Designing an antibody against a Kocuria zinc-finger protein

The target is a transcription factor zinc-finger domain-containing protein from Kocuria, possibly just one domain of it: MNPDECPACDTGVLATWQVNATNETIRVCDECDGVWEATDELPGPPLTTIEQFLLLRSRPPLWSELHRLDEAPAS

The starting antibody Fv: VH: EVQLVQSGAEVKEPGSSVKVSCKASGGTFSNYYISWVRQAPGQGLEWMGVILPIRGTANYAQKFQGRVTITADESTTTVYMELSSLRSDDTALYYCARNPPPSLSGGRNKPYDAPWGQGTLVTVSS VL: AIRMTQSPSSLSASVGDRVTITCRASQSIYSFLNWYQQKPGKAPKVLIYGASNLQSGVPSRFSGSGSGTDFTLTISRLQPEDFATYYCQQDYLLPLSFGGGTKVEIK

Predicted structure:
Amino acid sequence: MNPDECPACDTGVLATWQVNATNETIRVCDECDGVWEATDELPGPPLTTIEQFLLLRSRPPLWSELHRLDEAPAS
Amino acid sequence: EVQLVQSGAEVKEPGSSVKVSCKASGGTFSNYYISWVRQAPGQGLEWMGVILPIRGTANYAQKFQGRVTITADESTTTVYMELSSLRSDDTALYYCARNPPPSLSGGRNKPYDAPWGQGTLVTVSS
Amino acid sequence: AIRMTQSPSSLSASVGDRVTITCRASQSIYSFLNWYQQKPGKAPKVLIYGASNLQSGVPSRFSGSGSGTDFTLTISRLQPEDFATYYCQQDYLLPLSFGGGTKVEIK
Repeated sequence: MNPDECPACDTGVLATWQVNATNETIRVCDECDGVWEATDELPGPPLTTIEQFLLLRSRPPLWSELHRLDEAPAS
Repeated sequence: EVQLVQSGAEVKEPGSSVKVSCKASGGTFSNYYISWVRQAPGQGLEWMGVILPIRGTANYAQKFQGRVTITADESTTTVYMELSSLRSDDTALYYCARNPPPSLSGGRNKPYDAPWGQGTLVTVSS
Repeated sequence: AIRMTQSPSSLSASVGDRVTITCRASQSIYSFLNWYQQKPGKAPKVLIYGASNLQSGVPSRFSGSGSGTDFTLTISRLQPEDFATYYCQQDYLLPLSFGGGTKVEIK
């Protein structure tokens, strides 16, 4: 419970995603869009937002650029 | 509230280099990217490049590739833009700017500040 | 790079007029479009982000609409302080790019 709580906004939950183009594994908050890389310490500030993270990898800032790795919501 | 304060105006000779500073204060710095944008007299806005300070990762518009270097110093919360091989058509007002808030998840807890620096006039004598 | 075509390049209007400025992208940018206002001698400021979201402190007479390639900034009742140059800007892909600007002048 507490390990998945977003340390930046206190209201969101971190989920684990993989970047389709690069295969990087990241954690993303579902409320503030904060991104932590696998090596980033928690609790701590996010590296950046998912939009900026994708842009700097020359990818559009779209959820379709990622797929979820942890327990995905039922489809 | 984040504020961006830039270094003062410069007059340069053709062929020289200029390094403009952009100091952030009053908020988070390292995890939002900062763009550099210039505006020649009477002209529109021209994007030059961007940096993410926490990683020092920069990306440049192709027009400036090879002449521009953007760096960050986290200890002083300052971003630098250096433009080399100056020409008279590099005379412009140079701005640093933080990008607008991200919007993918609806963004209620996201920062809304997207400040611009006051601008630094660089004049290249002809 | 994504080209942003802004029109008109200038317009003349009276206080109280409804003003519409358009911005067209060379490919779909979804809703990753920002609008800026710049007054003479000042740095630009954000009016609208994400095509339609009003920045804090910006009067409600400003509104943005559109998605994909065609975007509109509307000022419903032009005020004296609104005479300025307006720019659209995409943040969908690097390199970022601005429209050419629209100067709104007193008629």

HC and LC mark the binder's heavy and light chain residues, numbered sequentially along each chain; unmarked residues are the target's. The site spans a helical stretch around Glu51 to Leu56, a loop from Ser58 to Leu62, and strand residues including Asp33, Glu37 and Leu47. Every structure and binding outcome here is computed, not measured.

HC Thr57, in CDR-H2, has no steady target contact. Is the HC Thr57Glu variant expected to keep, gain or lose binding? It is likely to gain, and becomes the running best. The glutamate brushes Leu56 and Arg57, whose positive charge probably suits it.

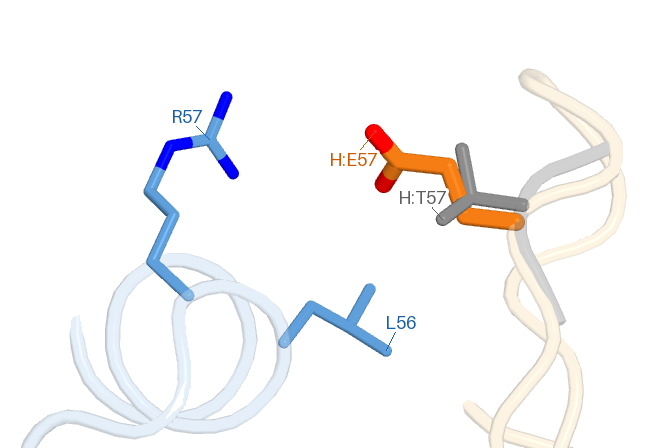
HC Thr57Glu beside Leu56 and Arg57, with the old side chain gray, the new one orange and target residues blue. Each close-up shows one of several predicted models, with close polar atoms joined by dashes; the description keeps to bonds found in a majority of the models.

HC Tyr32, in CDR-H1, grazes Thr49 and Gln52. Does the HC Tyr32Arg variant hold on as well as before? Yes, about as well in the model, so the running best stays. Arginine makes the same faint contacts, suggesting a peripheral position.

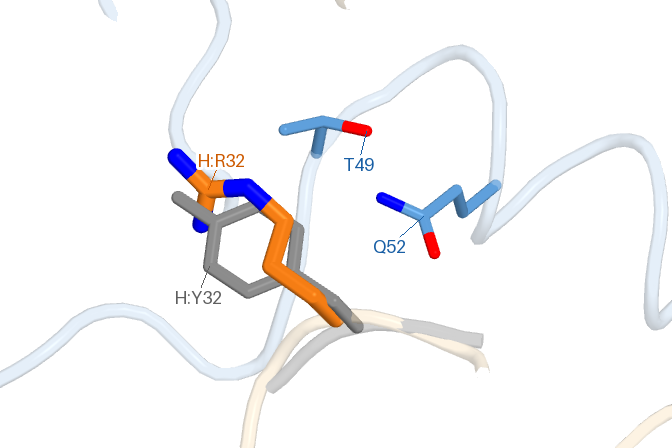
HC Tyr32Arg with Thr49 and Gln52.

HC Arg55, in CDR-H2, forms salt bridges with Glu37 and Asp40 and rests against Leu47. Does HC Arg55Leu make the binder less effective? Yes, far less by prediction, and no reliable complex emerges. Leucine cannot pair with the two acids, which likely removes an anchor.

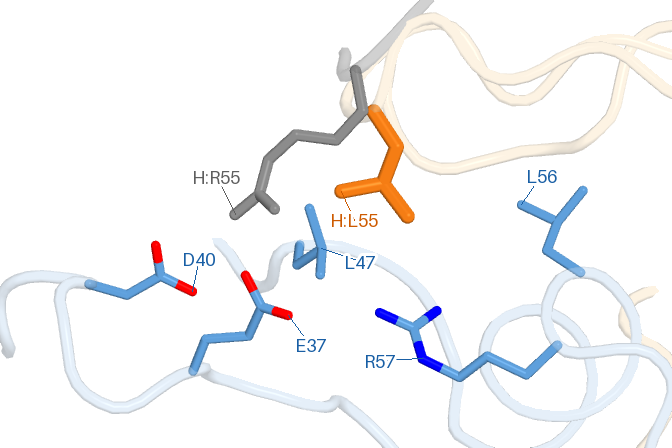
HC Arg55Leu overlaid on the earlier pose, with Glu37, Asp40, Leu47, Leu56 and Arg57.

HC Leu104, in CDR-H3, nestles among Glu51, Pro61, Leu62 and Trp63, its backbone hydrogen-bonding to Glu51. Does HC Leu104Ser leave binding better or worse than the running best? Far worse, as modelled, with no trustworthy placement. Small, polar serine is presumably a poor filler for this largely hydrophobic hollow.

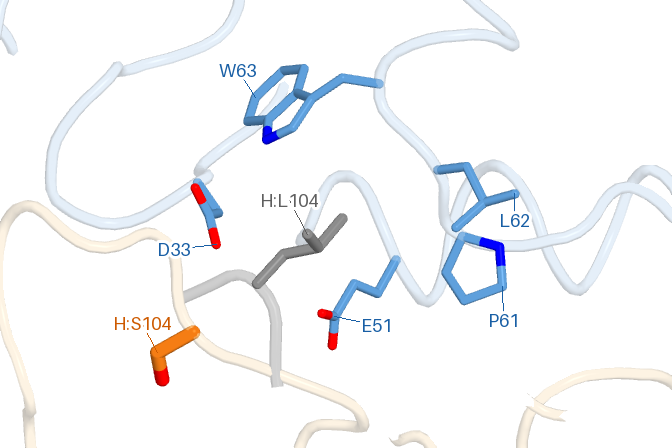
HC Leu104Ser overlaid on the earlier pose, with Asp33, Glu51, Pro61, Leu62 and Trp63.

Next door, HC Ser105 makes a backbone hydrogen bond to Asp33. Should HC Ser105Pro keep, gain or lose binding? It is predicted to lose. Its backbone bonds to Trp63 instead and HC Arg108 reaches Asp30, while LC Tyr92 leaves Pro61. Proline's rigid ring may reshape the loop unfavorably.

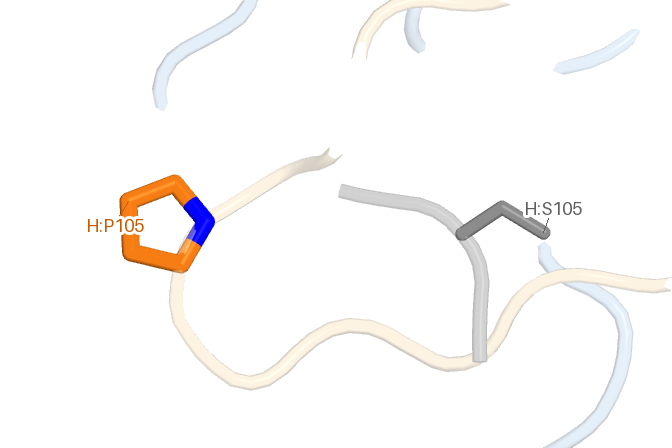
HC Ser105Pro, with the old binder overlaid on the new pose.

HC Glu57 skims Leu56 and Arg57, and LC Tyr30, in CDR-L1, lies against Leu62. With HC Glu57Ile and LC Tyr30Leu, does the binder hold on as well? No, far less well by computation, and its position is uncertain. Losing the charge, the ring or both could be responsible.

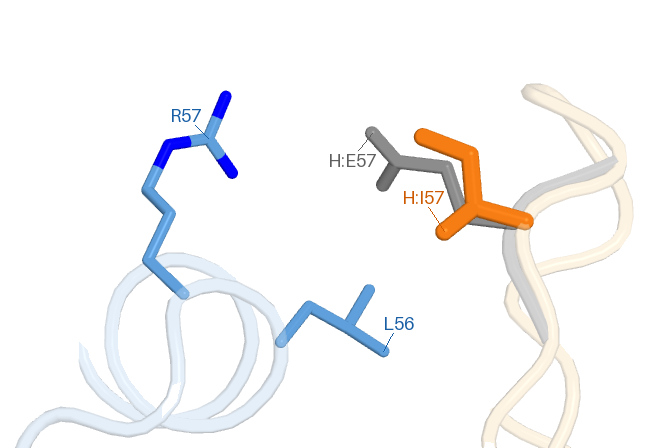
HC Glu57Ile overlaid on the earlier pose, with Leu56 and Arg57.

HC Tyr33, in CDR-H1, presses on Gln52 and Leu55, with a backbone hydrogen bond to Gln52. Does HC Tyr33Leu render the binder less effective? No, it is predicted to be more effective, and becomes the running best. Leucine keeps both Gln52 contacts and trades Leu55 for Leu56. A smaller nonpolar side chain may sit more comfortably against this helix.

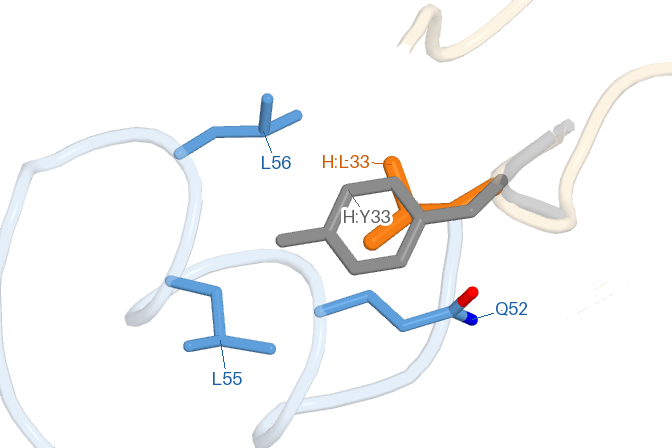
HC Tyr33Leu with Gln52, Leu55 and Leu56.

HC Asn31, in CDR-H1, hydrogen-bonds to Pro46's backbone and, through its own backbone, to Thr48; HC Asn109, in CDR-H3, just reaches Glu31. Do HC Asn31Glu and HC Asn109Leu leave binding better or worse? Worse, in the prediction. Neither new residue holds a steady contact, the binder shifts, and HC Leu104 and HC Ser105 lose contacts with Ile50 and Asp33. Glutamate cannot donate asparagine's side-chain hydrogen bond, a plausible cause, though the pair cannot be separated.

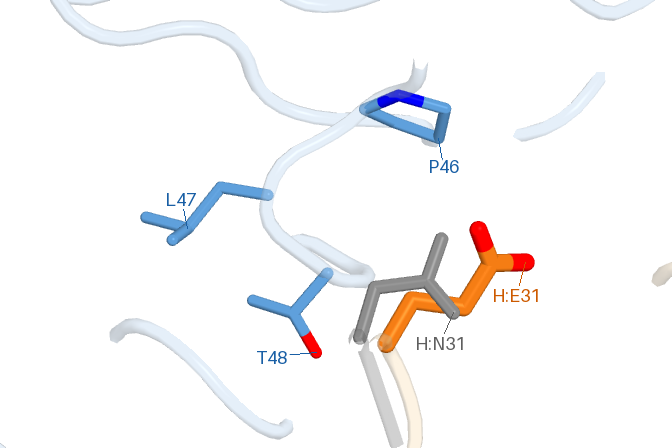
HC Asn31Glu with Pro46, Leu47 and Thr48.

HC Leu33 touches Gln52 and Leu56 and retains the backbone bond to Gln52. Is HC Leu33Pro expected to keep, gain or lose binding? It is likely to keep it, and leucine stays. Proline still touches Gln52, but the bond and several packing contacts go. Neighbors may compensate, as HC Asn99 now bonds to Gln52 and HC Val50 meets Leu56.

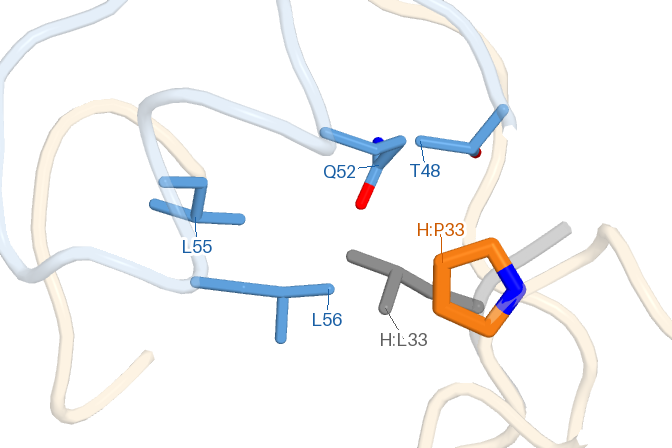
HC Leu33Pro with Thr48, Gln52, Leu55 and Leu56.

HC Leu52, in CDR-H2, fits against Leu47, Thr48 and Leu56. Does the HC Leu52Ile variant still hold on as well? No, its modelled hold is much weaker. Isoleucine reaches only Leu56, which HC Glu57 no longer touches. Branching nearer the backbone apparently prevents it from spanning the patch, so shape seems to matter as well as hydrophobicity.

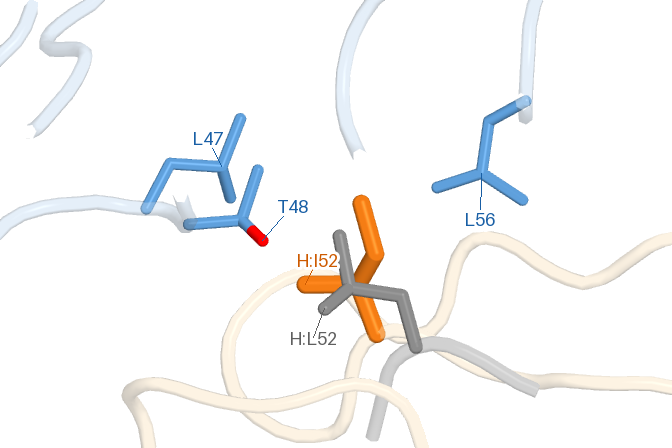
HC Leu52Ile with Leu47, Thr48 and Leu56.

LC Tyr30 still covers Leu62. Does LC Tyr30Arg make the binder less effective? Yes, it is computed to be less effective. Arginine also touches Leu62, so the contacts alone do not explain this; a flexible, charged chain may cover leucine less well than a ring does.

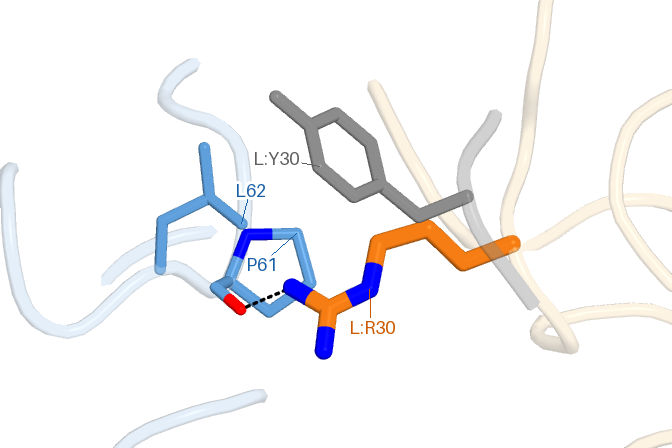
LC Tyr30Arg with Pro61 and Leu62.

HC Ser105 now bonds to Asp33 through both backbone and side chain. Does HC Ser105Tyr leave binding better or worse? Neither; predicted binding is about equal, and serine stays. Tyrosine gives up Asp33 and only brushes Pro61, Leu62 and Trp63. Those bonds thus seem dispensable, and their loss alone probably does not explain the proline result.

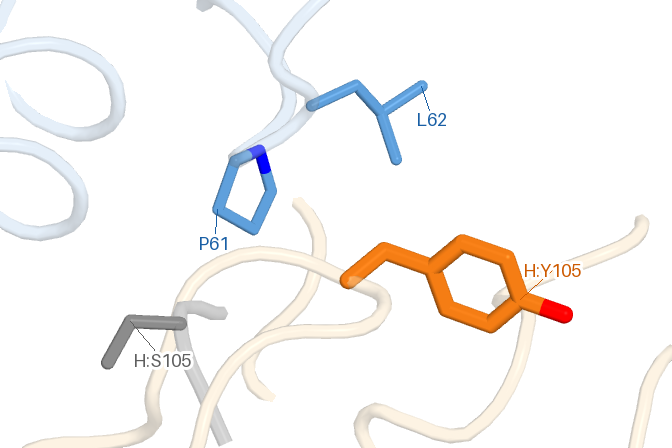
HC Ser105Tyr near Pro61 and Leu62, with the old binder overlaid on the new pose.

HC Leu104 contacts Ile50, Glu51, Pro61, Leu62 and Trp63, while LC Tyr30 contacts Leu62. Should HC Leu104Val with LC Tyr30Trp keep, gain or lose binding? The pair is expected to keep it, and is not adopted. Valine touches only Glu51, tryptophan stays on Leu62, and HC Ser105 loses its backbone bond to Asp33. Hydrophobic character may suffice at HC 104, or the larger ring may offset a loss.

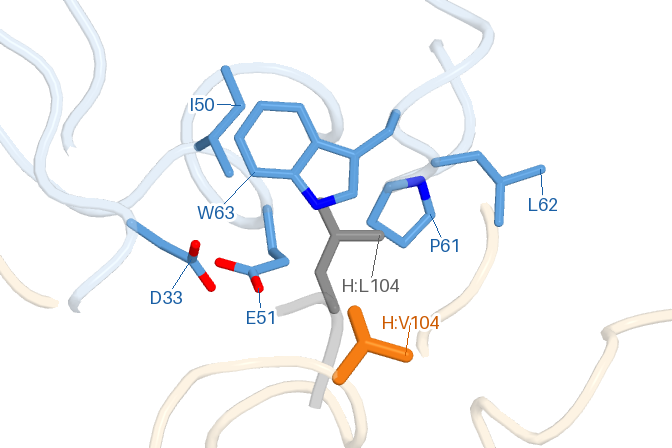
HC Leu104Val with Asp33, Ile50, Glu51, Pro61, Leu62 and Trp63.

HC Pro102, in CDR-H3, leans on Glu51, and LC Leu94, in CDR-L3, on Leu55 and Leu56. With HC Pro102Phe and LC Leu94Ile, does the binder hold on as well? Yes, and even better in the model; both mutations enter the running best. Phenylalanine hardly meets Glu51, isoleucine keeps only Leu55, and HC Leu33 releases Leu56. However, HC Asn59 gains hydrogen bonds to Ser58 and Leu56's backbone, and HC Leu104's backbone bond moves from Glu51 to Asp33. The benefit may be indirect, and neither mutation can claim it alone.

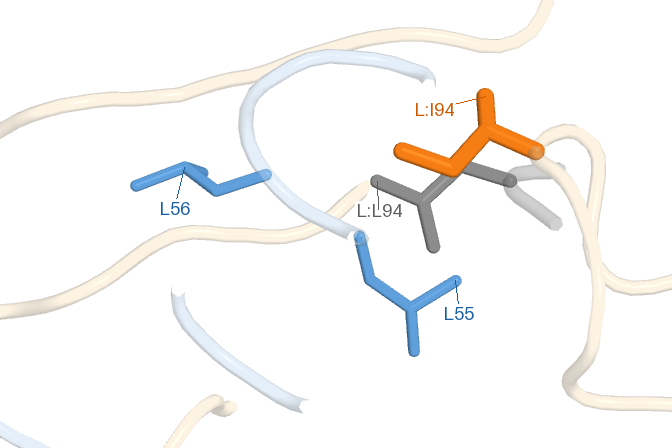
LC Leu94Ile with Leu55 and Leu56.

HC Ser105 bonds to Asp33 and Glu31's backbone, while LC Tyr92, in CDR-L3, lies across Pro60, Pro61 and Leu62. Do HC Ser105Asn and LC Tyr92Glu render the binder less effective? Yes, according to the prediction. Asparagine bonds to Asp30, Glu31 and Asp33, but glutamate touches only Pro60. HC Leu104 loses Asp33 and Ile50, although HC Phe102 gains packing. Uncovering the nonpolar loop is a possible cause, not isolated here.

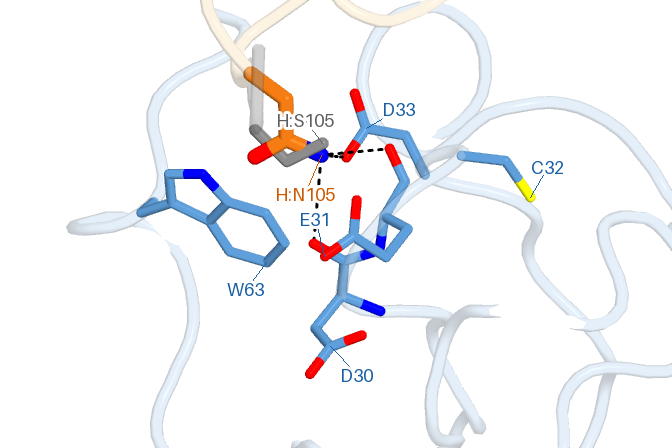
HC Ser105Asn with Asp30, Glu31, Cys32, Asp33 and Trp63.

With LC Tyr92 back on those three loop residues, does LC Tyr92Phe leave binding better or worse? Neither; computed binding is about equal, and tyrosine stays. Phenylalanine keeps all three contacts, suggesting that the ring does the work and the hydroxyl adds little.

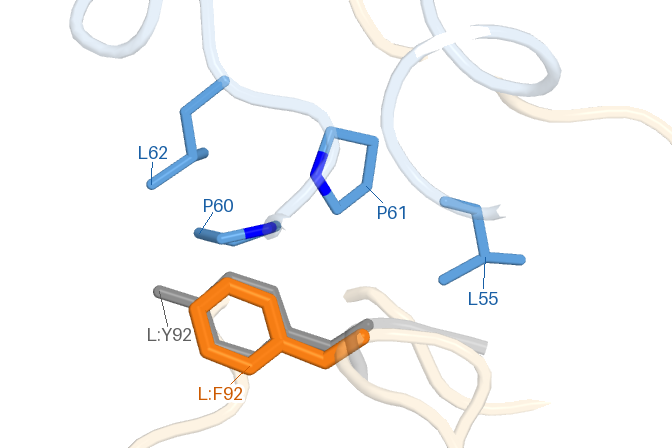
LC Tyr92Phe with Leu55, Pro60, Pro61 and Leu62.

HC Arg108, in CDR-H3, grazes Cys9, Thr11 and Glu31, while LC Tyr92 covers Pro60 to Leu62. Is HC Arg108Gly with LC Tyr92Pro expected to keep, gain or lose binding? It is likely to lose a great deal. Glycine's backbone bonds to Glu31 and HC Leu33 gains packing, but proline misses Leu62 and HC Asn59 loses Ser58. Removing the ring again accompanies a decline, although the lost charge or altered loop flexibility could contribute.

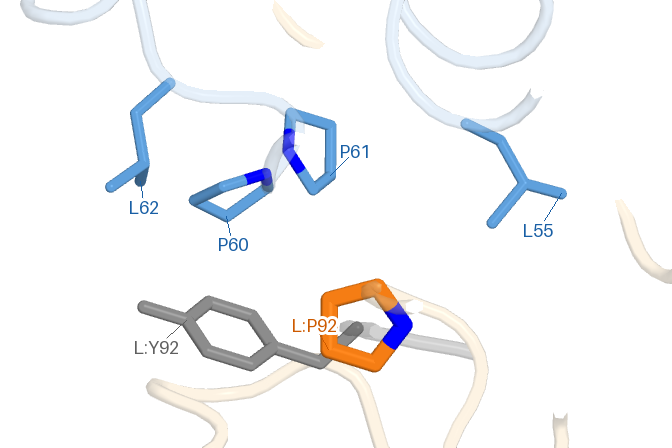
LC Tyr92Pro with Leu55, Pro60, Pro61 and Leu62.

The best design overall carries HC Thr57Glu, HC Tyr33Leu, HC Pro102Phe and LC Leu94Ile. Its predicted binding is far better than the start's, with moderate confidence in the interface, where HC Glu57 now forms a salt bridge with Arg57.

Its sequence: VH: EVQLVQSGAEVKEPGSSVKVSCKASGGTFSNYLISWVRQAPGQGLEWMGVILPIRGEANYAQKFQGRVTITADESTTTVYMELSSLRSDDTALYYCARNPPFSLSGGRNKPYDAPWGQGTLVTVSS VL: AIRMTQSPSSLSASVGDRVTITCRASQSIYSFLNWYQQKPGKAPKVLIYGASNLQSGVPSRFSGSGSGTDFTLTISRLQPEDFATYYCQQDYLIPLSFGGGTKVEIK

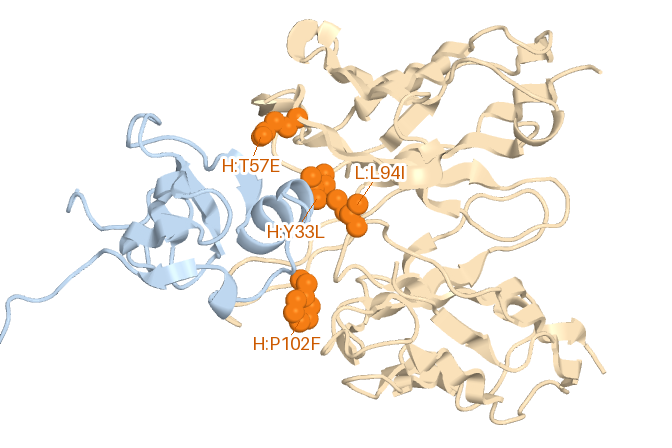
The final complex, with the target pale blue, the binder pale orange and the changed side chains as orange spheres.

The predictions favor complementary charges in CDR-H2: arginine at HC 55 for Glu37 and Asp40, and glutamate at HC 57 for Arg57. They favor leucine at HC 52 across Leu47, Thr48 and Leu56, a compact nonpolar residue at HC 33 against Gln52, and a hydrophobic one at HC 104 near Ile50, Pro61 and Trp63. Aromatic rings at LC 30 and LC 92 appear to suit the Pro60 to Leu62 loop, while HC Phe102 and LC Ile94 are supported only as a pair.

The models argue against leucine at HC 55, isoleucine at HC 52, serine at HC 104, proline at HC 105 and arginine at LC 30. More tentatively, since these came in pairs, they discourage replacing HC Asn31 with an acid or removing the ring at LC 92.